# Designing a minibinder against molybdopterin synthase

The target is the catalytic subunit of a bacterial molybdopterin synthase: MTEPVRIQAADFSQDEEIRALKASSKRMGGIATFLGCARDFSEGRSVSEISFDAYGSMALAEMNKLRSEAIERFKLLDARIVHRIGTVKGGDNIVFIAAGAEHRAAAFDGCRWMIDELKQRVPIWKKEITPQGDSWVTPHP

The starting design is a minibinder of 79 residues: MSVLEKYIAYLREARAYLEGGEYAKAFEVLYKLGKEMEKNGPDDEEVQEFYKALFRALKRGDDKDRLLELVDKLEEAIQ

The predicted pose of the binder on its target:
Amino acid sequence: MTEPVRIQAADFSQDEEIRALKASSKRMGGIATFLGCARDFSEGRSVSEISFDAYGSMALAEMNKLRSEAIERFKLLDARIVHRIGTVKGGDNIVFIAAGAEHRAAAFDGCRWMIDELKQRVPIWKKEITPQGDSWVTPHP
Amino acid sequence: MSVLEKYIAYLREARAYLEGGEYAKAFEVLYKLGKEMEKNGPDDEEVQEFYKALFRALKRGDDKDRLLELVDKLEEAIQ
């Protein structure tokens, strides 16, 4: 069985992640998922490829901490987080988050919280490759 | 140049970009620093905590004074 938190170049299977999540508890009344996908257009420009890189051990440690916090805060039964690194094209998978809880409200709240926190806290770098050039995606003006 | 000297040079470059309001360039320098630290260390917890704090502050769009404070703390922790 795969680790619940991973950073990897290889694609992942949503079905496998959901099966692994369900295997951890029979008490899940709700599972909420988020699938982040590469888009081929951003900020008014075509995007040919997207490259992700991570400060590997630091990023993994933060993702594990994030999962633990979500489970405690939202009373989740389990959660799984997988983020890809390397180069992807439009339509490719980037990130998958699944949150399992007894009831749907906690599952939705936990899943949403995890993706929002991941984007803010985890040192994963995104570079968009366009016909006009490459640029790092930053939140600052 | 030694590994430490290289890290300090990156941090001073980031400081200059932040002082000039060039936050995207400062963010790129932070990426380069992170790749070097991943490869060559240090694996020091205090260094990693200040690195993460700076990364998060840049992503949040914290004000310049807070960003500069974190650069200074990271530089101090590395030495």

The site spans two stretches of the target. One runs from D53 to K65 and includes Y55, G56, S57, M58 and E62. The other lies between K119 and H140 and includes R121, P123, W125, W136 and the loop from V137 onward. The binder meets them with its second and third helices.

Each step makes one or two mutations in the running best and is compared with it. All structures and outcomes here are computed predictions about the interface, with nothing measured in an experiment.

## Around target W125 and Y55

Step 1. What happens with Y31E and F55M together? Binder Y31, on helix 2, hydrogen-bonds to target D53 and rests against D53, W125 and W136. Binder F55, on helix 3, lies against target V122, P123 and W125.

Result: Computed binding goes down sharply, and the starting design is kept. The variant cannot be placed reliably on the target. Removing two aromatic rings and bringing a negative charge near target D53 could both hurt, but their effects cannot be separated here.

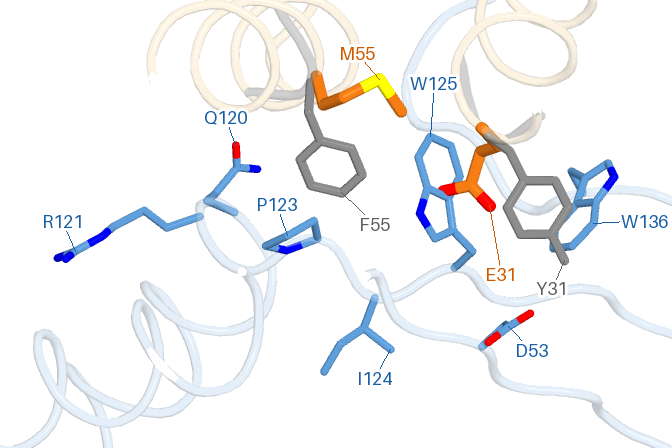
Y31E and F55M laid onto the earlier pose near target D53, P123, W125 and W136, with old side chains gray, new ones orange and target residues blue. In every panel, a dashed line is a polar contact in that particular model; the discussion ignores those that don't recur across predictions.

Step 2. What does F27W do? Binder F27, on helix 2, touches target W125 and T138.

Result: Predicted affinity increases greatly, and F27W joins the running best. W27 keeps both contacts, reaches target P139 and hydrogen-bonds to the backbone of V137. Elsewhere, binder K59 meets target Q120, while binder R56 loses its hydrogen bond to the target R121 backbone. Tryptophan probably suits this spot because it offers the target loop a broader ring and an NH donor that phenylalanine lacks.

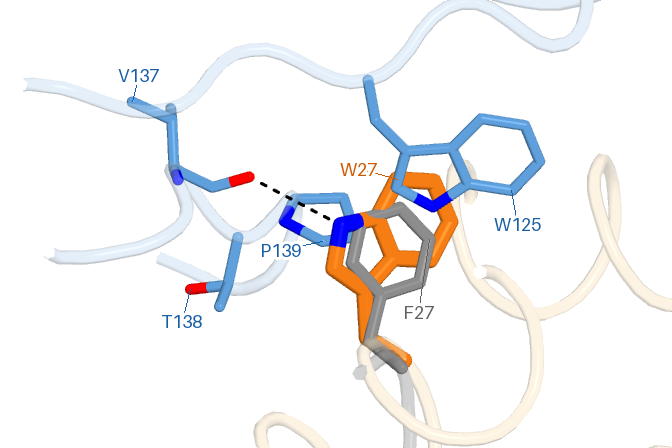
F27W beside target W125, V137, T138 and P139.

Step 3. How does E38D fare? Binder E38, on helix 2, leans on target Y55 and hydrogen-bonds to the backbone of G56.

Result: The mutation is computed to be favorable and is carried forward with W27. D38 retains those contacts and adds hydrogen bonds to the backbone and side chain of target S57. Aspartate has the same charge on a shorter arm, which likely sets its carboxylate where both target residues can donate to it.

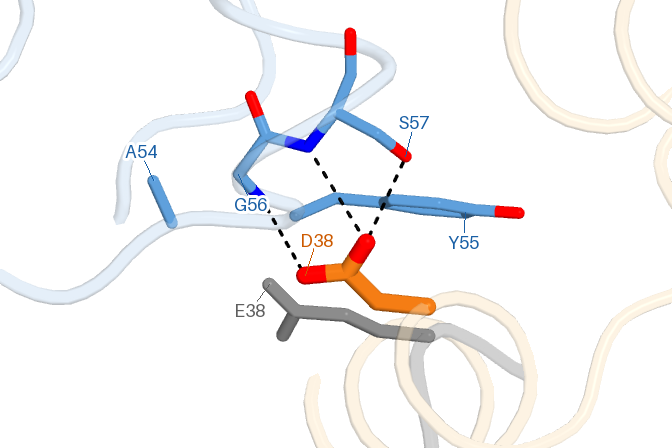
E38D beside target Y55, G56 and S57.

Step 4. What follows from F55Y, which adds a hydroxyl? In the running best, binder F55 sits against target R121, V122, P123 and W125.

Result: The variant scores below the running best, so F55 stays. The tyrosine hydrogen-bonds to the backbone of target V122 and I124 and keeps the other contacts, except that with R121. A hydroxyl must shed water to enter an interface, and the new bonds may not repay that cost.

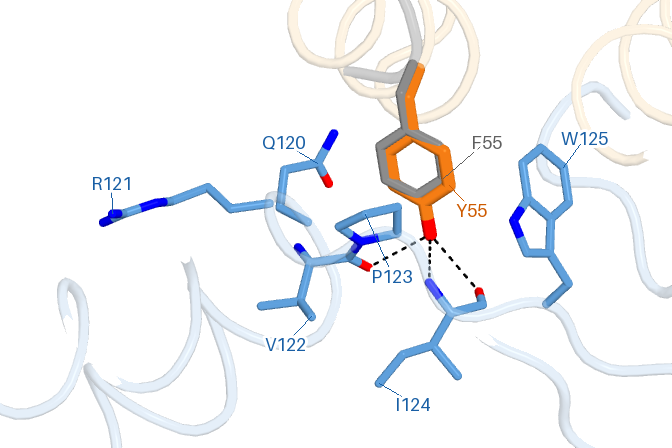
F55Y among target R121, V122, P123, I124 and W125.

Step 5. What about Y31I with D38V? Binder Y31 bonds to target D53 and touches W125 and W136, while binder D38 bonds to target G56 and S57 and touches Y55.

Result: Predicted affinity decreases steeply, and neither mutation is kept. The new residues still touch the target's aromatic rings, but their side chains cannot form hydrogen bonds. Binder W27 also parts from target W125, and binder K35 loses a bond to the target A54 backbone while gaining contact with W136. The missing polar contacts are a likely cause, though each mutation's share is unknown.

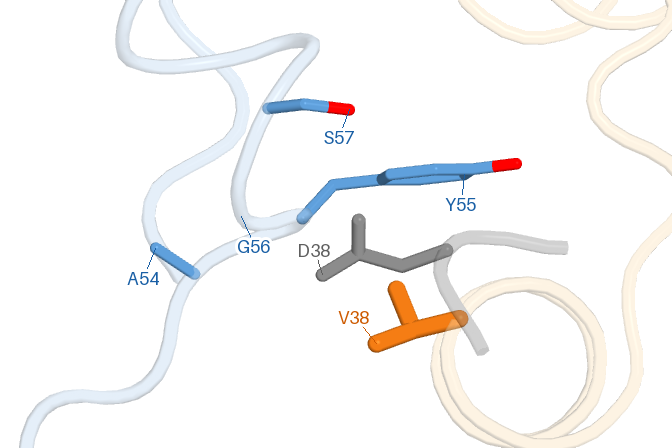
D38V beside target Y55, G56 and S57.

Step 6. What does Y31D do alone? It replaces the binder ring that spans target D53, W125 and W136 with a short acid.

Result: The mutation is computed to be strongly unfavorable, and Y31 remains. No dependable pose emerges. As with glutamate in step 1, lost ring contact and repulsion from target D53 are plausible reasons, and here a change at position 31 is enough by itself.

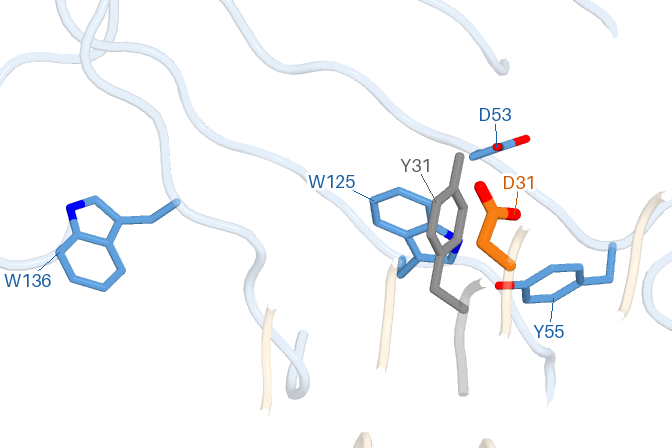
Y31D near target D53, Y55, W125 and W136.

## Along binder helix 3

Step 7. How does the interface respond to Y51A? Binder Y51 lies against target Y55, M58 and W125.

Result: Computed binding goes down by a wide margin, so Y51 is retained. Alanine makes no lasting contact, and the binder shifts. Binder Y31 and K35 pick up target Y55, while binder W27 loses target V137 and P139, and binder E28 loses target W136. The tyrosine seems to brace the pose by bridging the site's two stretches.

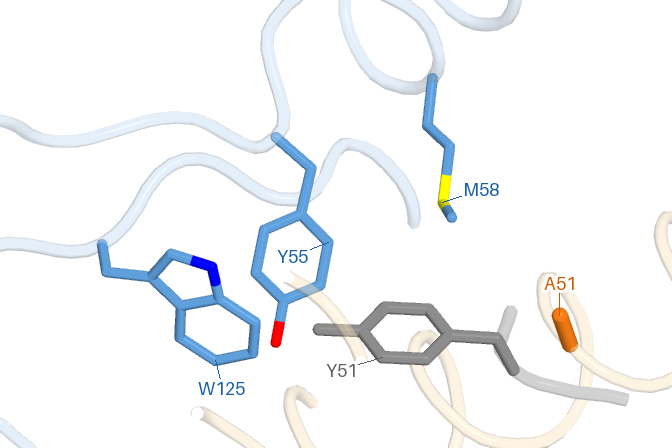
Y51A facing target Y55, M58 and W125.

Step 8. What is the effect of K52G? Binder K52 touches target M58 and forms a salt bridge with E62, but also sits near the positive target K65.

Result: Predicted affinity is about unchanged, and the running best keeps K52. Glycine only grazes target M58, and binder R56 no longer sits close to the like charge of target R121. The salt bridge may be worth little, or relief from repulsion may offset its loss.

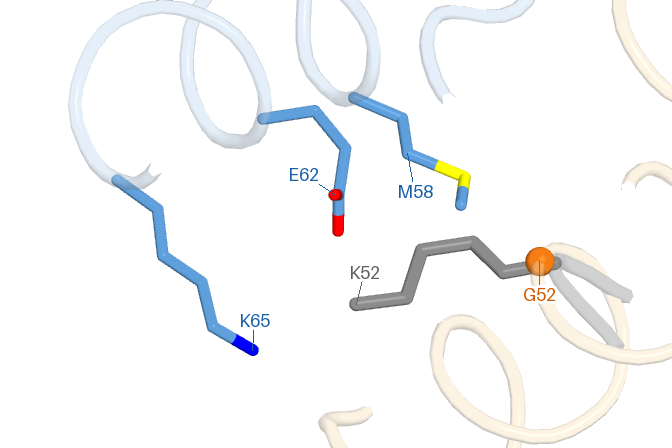
K52G near target M58, E62 and K65.

Step 9. What comes of R60F? Binder R60 has no consistent contact with the target.

Result: This mutation is expected to reduce affinity and is dropped. F60 reaches target Q120, and the close approach of charges between binder R56 and target R121 disappears. Neither change explains the decline, so an added contact is no guarantee of a gain.

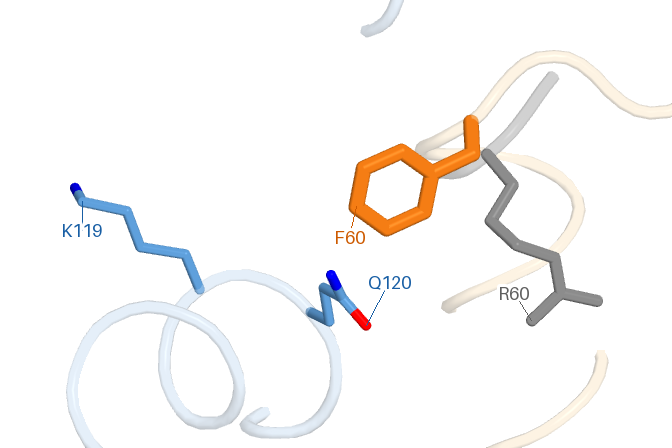
R60F near target K119 and Q120.

## Across the face of both helices

Step 10. What happens when W27F restores phenylalanine, now alongside D38? Binder W27 touches target W125, T138 and P139 and bonds to the V137 backbone.

Result: The variant scores far below the running best, and W27 stays. F27 touches target W125 and W136 but leaves the loop. In the shifted pose, binder E28 hydrogen-bonds to target W136 and binder Y31 meets target Y55, while binder K35 and M37 no longer rest on target D53 and Y55, respectively. Together with step 2, this suggests that tryptophan anchors the binder to the loop.

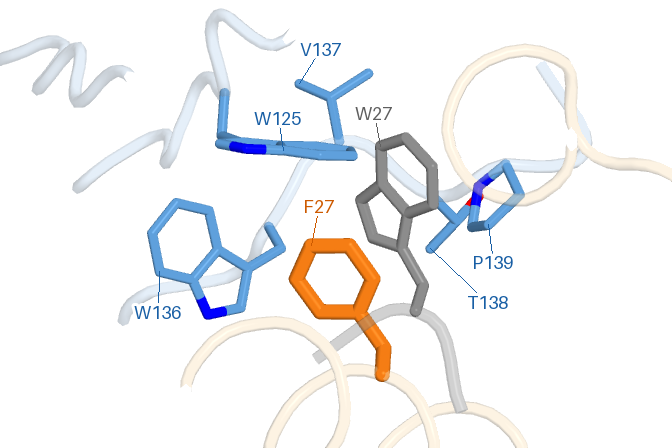
W27F beside target W125, W136, V137, T138 and P139.

Step 11. How do D38E and F55H fare together? Binder D38 bonds to target G56 and S57, and binder F55 covers target R121, V122, P123 and W125.

Result: Predicted affinity decreases greatly, and the pair is set aside. E38 keeps target Y55 and G56 but loses S57, and H55 touches only target P123 and W125. Binder L30 gains contact with target W125, while binder K52 stops resting on target E62. Step 3 suggests that glutamate accounts for some of the loss, and the smaller, more polar histidine may add to it.

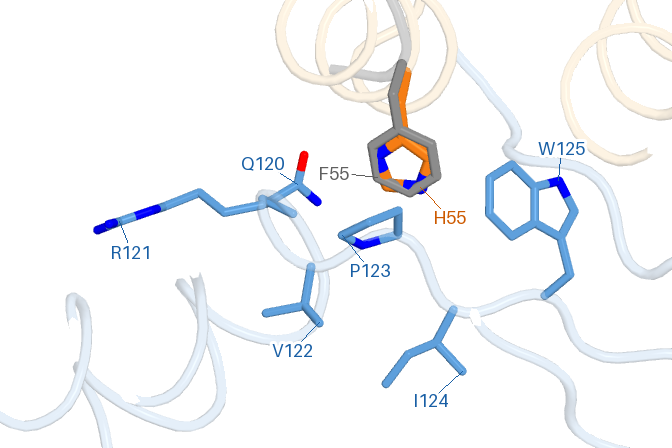
F55H among target R121, V122, P123 and W125.

Step 12. What do M37P and D38H do? Both binder residues touch target Y55 from helix 2, and D38 also bonds to target G56 and S57.

Result: The pair is computed to be highly unfavorable and is not kept. The pose is too uncertain for contacts to be read. Proline may distort the helix, and histidine is a poor substitute for a carboxylate, so either or both could be responsible.

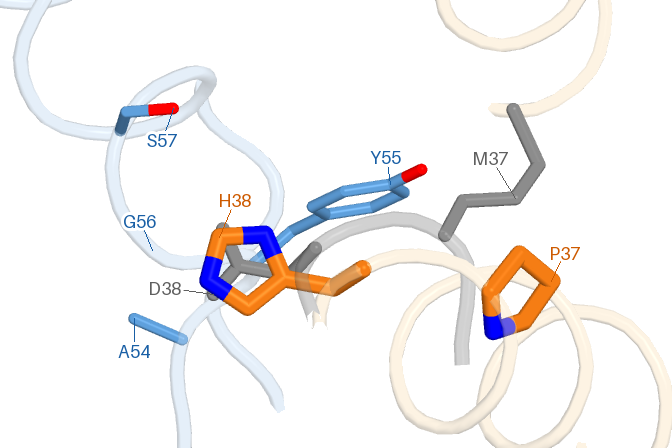
M37P and D38H near target Y55, G56 and S57.

Step 13. What does the charge reversal R56E do? Binder R56, on helix 3, lies against target R121, although both are positive.

Result: Computed binding holds roughly level, and R56 stays. E56 still touches target R121 but now sits near the negative target E62. With target charges of both signs nearby, the reversal probably trades one repulsion for another.

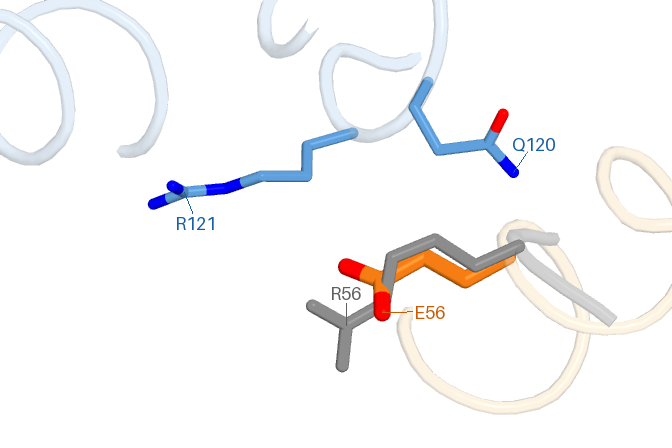
R56E beside target Q120 and R121.

## Around target Y55 and the edges of the site

Step 14. How does D38L fare? Binder D38 rests on target Y55 and hydrogen-bonds to G56 and S57. Leucine branches similarly but is nonpolar.

Result: The mutation is expected to reduce affinity severely, so D38 remains. No trustworthy placement is found. Leucine's side chain cannot accept hydrogen bonds, which supports the inference that this position depends on its polar contacts.

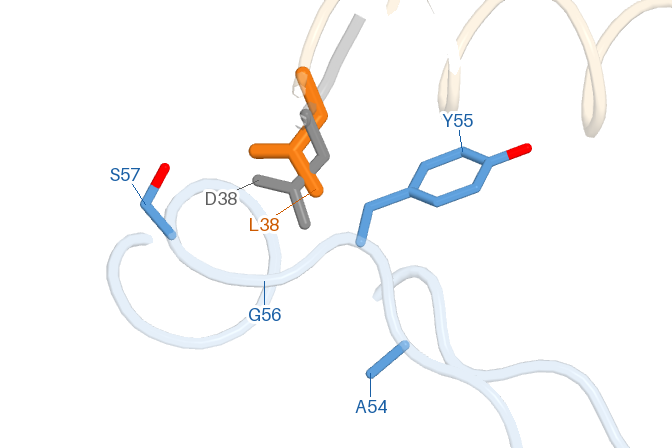
D38L near target Y55, G56 and S57.

Step 15. What happens with M37Y? Binder M37 lies against the ring of target Y55.

Result: Computed binding goes down sharply, and M37 is retained. Y37 touches the same target residue, so the contacts do not explain the drop. A rigid, bulky ring may fit the space less well than flexible methionine.

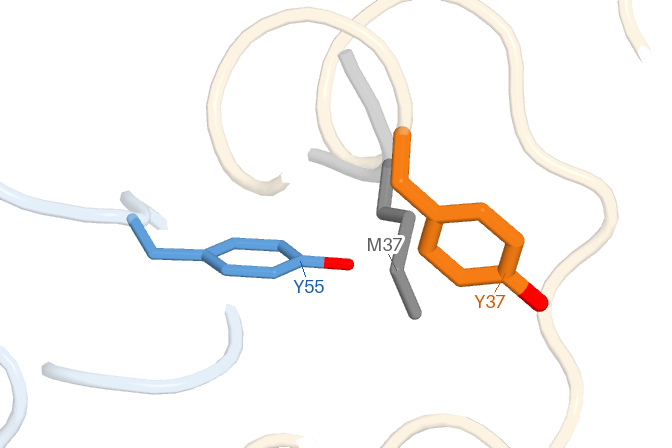
M37Y beside target Y55.

Step 16. What about Y31Q with G34S? Binder Y31 bonds to target D53 and rests on D53, W125 and W136. Binder G34, a turn along helix 2, just brushes target Y55.

Result: Predicted affinity decreases, and neither mutation is carried forward. Q31 keeps the hydrogen bond and both tryptophan contacts but no longer rests on target D53. S34 touches target Y55 and W125, and binder K35 loses its bond to the target A54 backbone. The preserved D53 bond may be why this loss is milder than with other Y31 variants, although G34S clouds the comparison.

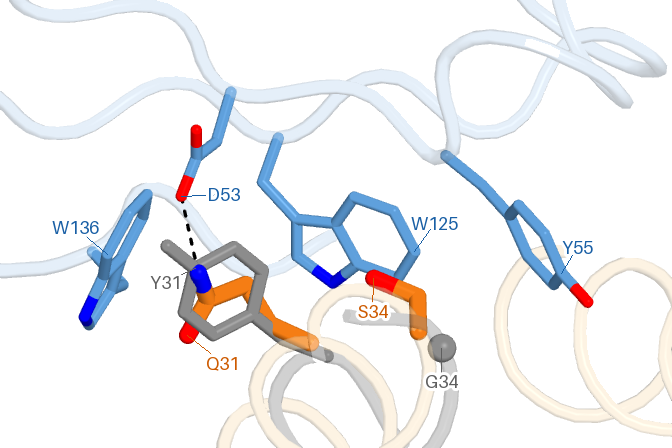
Y31Q and G34S near target D53, Y55, W125 and W136.

Step 17. What follows from G41Q with L58F? Binder G41 sits in a loop without regular target contact, and binder L58, on helix 3, only skims target P139.

Result: The pair is expected to enhance affinity, and both mutations join the running best. Q41 still makes no regular contact, F58 still only skims P139, and binder L30 gains contact with target W125. The mutated residues' contacts do not explain the gain. An adjustment within the binder is possible, but neither mutation can be credited alone.

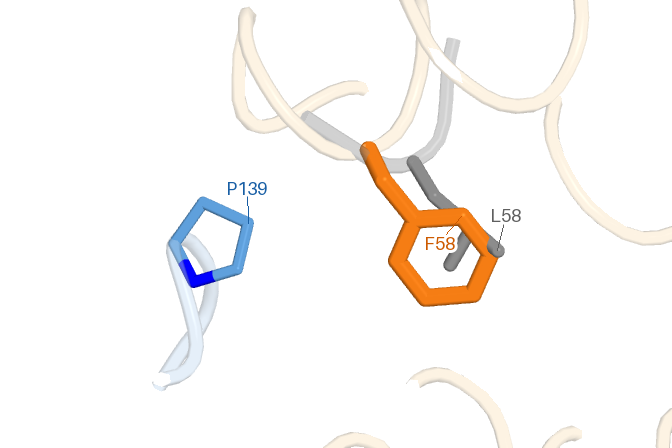
L58F near target P139.

## The whole interface

The overall best design carries F27W, E38D, G41Q and L58F. It scores far above the start, and its interface is predicted with confidence.

Its sequence is: MSVLEKYIAYLREARAYLEGGEYAKAWEVLYKLGKEMDKNQPDDEEVQEFYKALFRAFKRGDDKDRLLELVDKLEEAIQ

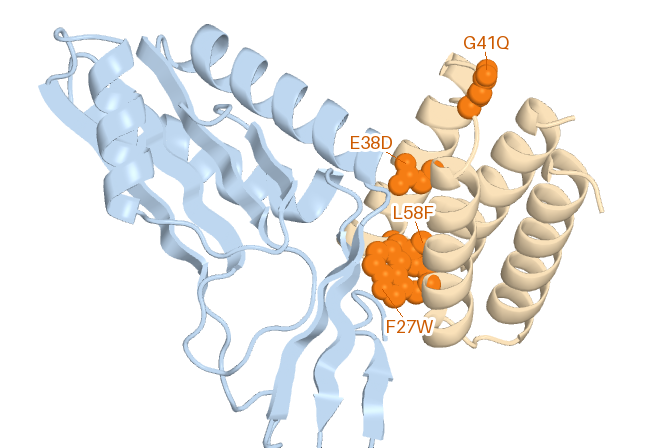
The final complex, with the target pale blue, the binder pale orange and side chains that differ from the start as orange spheres.

The predictions favor a set of aromatic binder residues around target W125. Position 27 prefers tryptophan, which also bonds to the target V137 backbone. Position 31 prefers tyrosine, which combines ring contact with a hydrogen bond to target D53. Tyrosine at 51 links target Y55, M58 and W125, and phenylalanine at 55 suits the surface around target P123 better than tyrosine does.

Beside target Y55, the predictions favor flexible methionine at binder position 37 and a short acid, aspartate, at 38 to bond with target G56 and S57. Binder Q41 and F58 are favored as a pair, for unclear reasons. The charges at binder positions 52 and 56 appear to matter little, judging from one mutation at each.

The binder changes to avoid, according to the predictions, are an acid at 31, a smaller side chain at 27 or 51, a nonpolar or longer one at 38, a polar ring at 55, and added aromatic bulk at 37 or 60.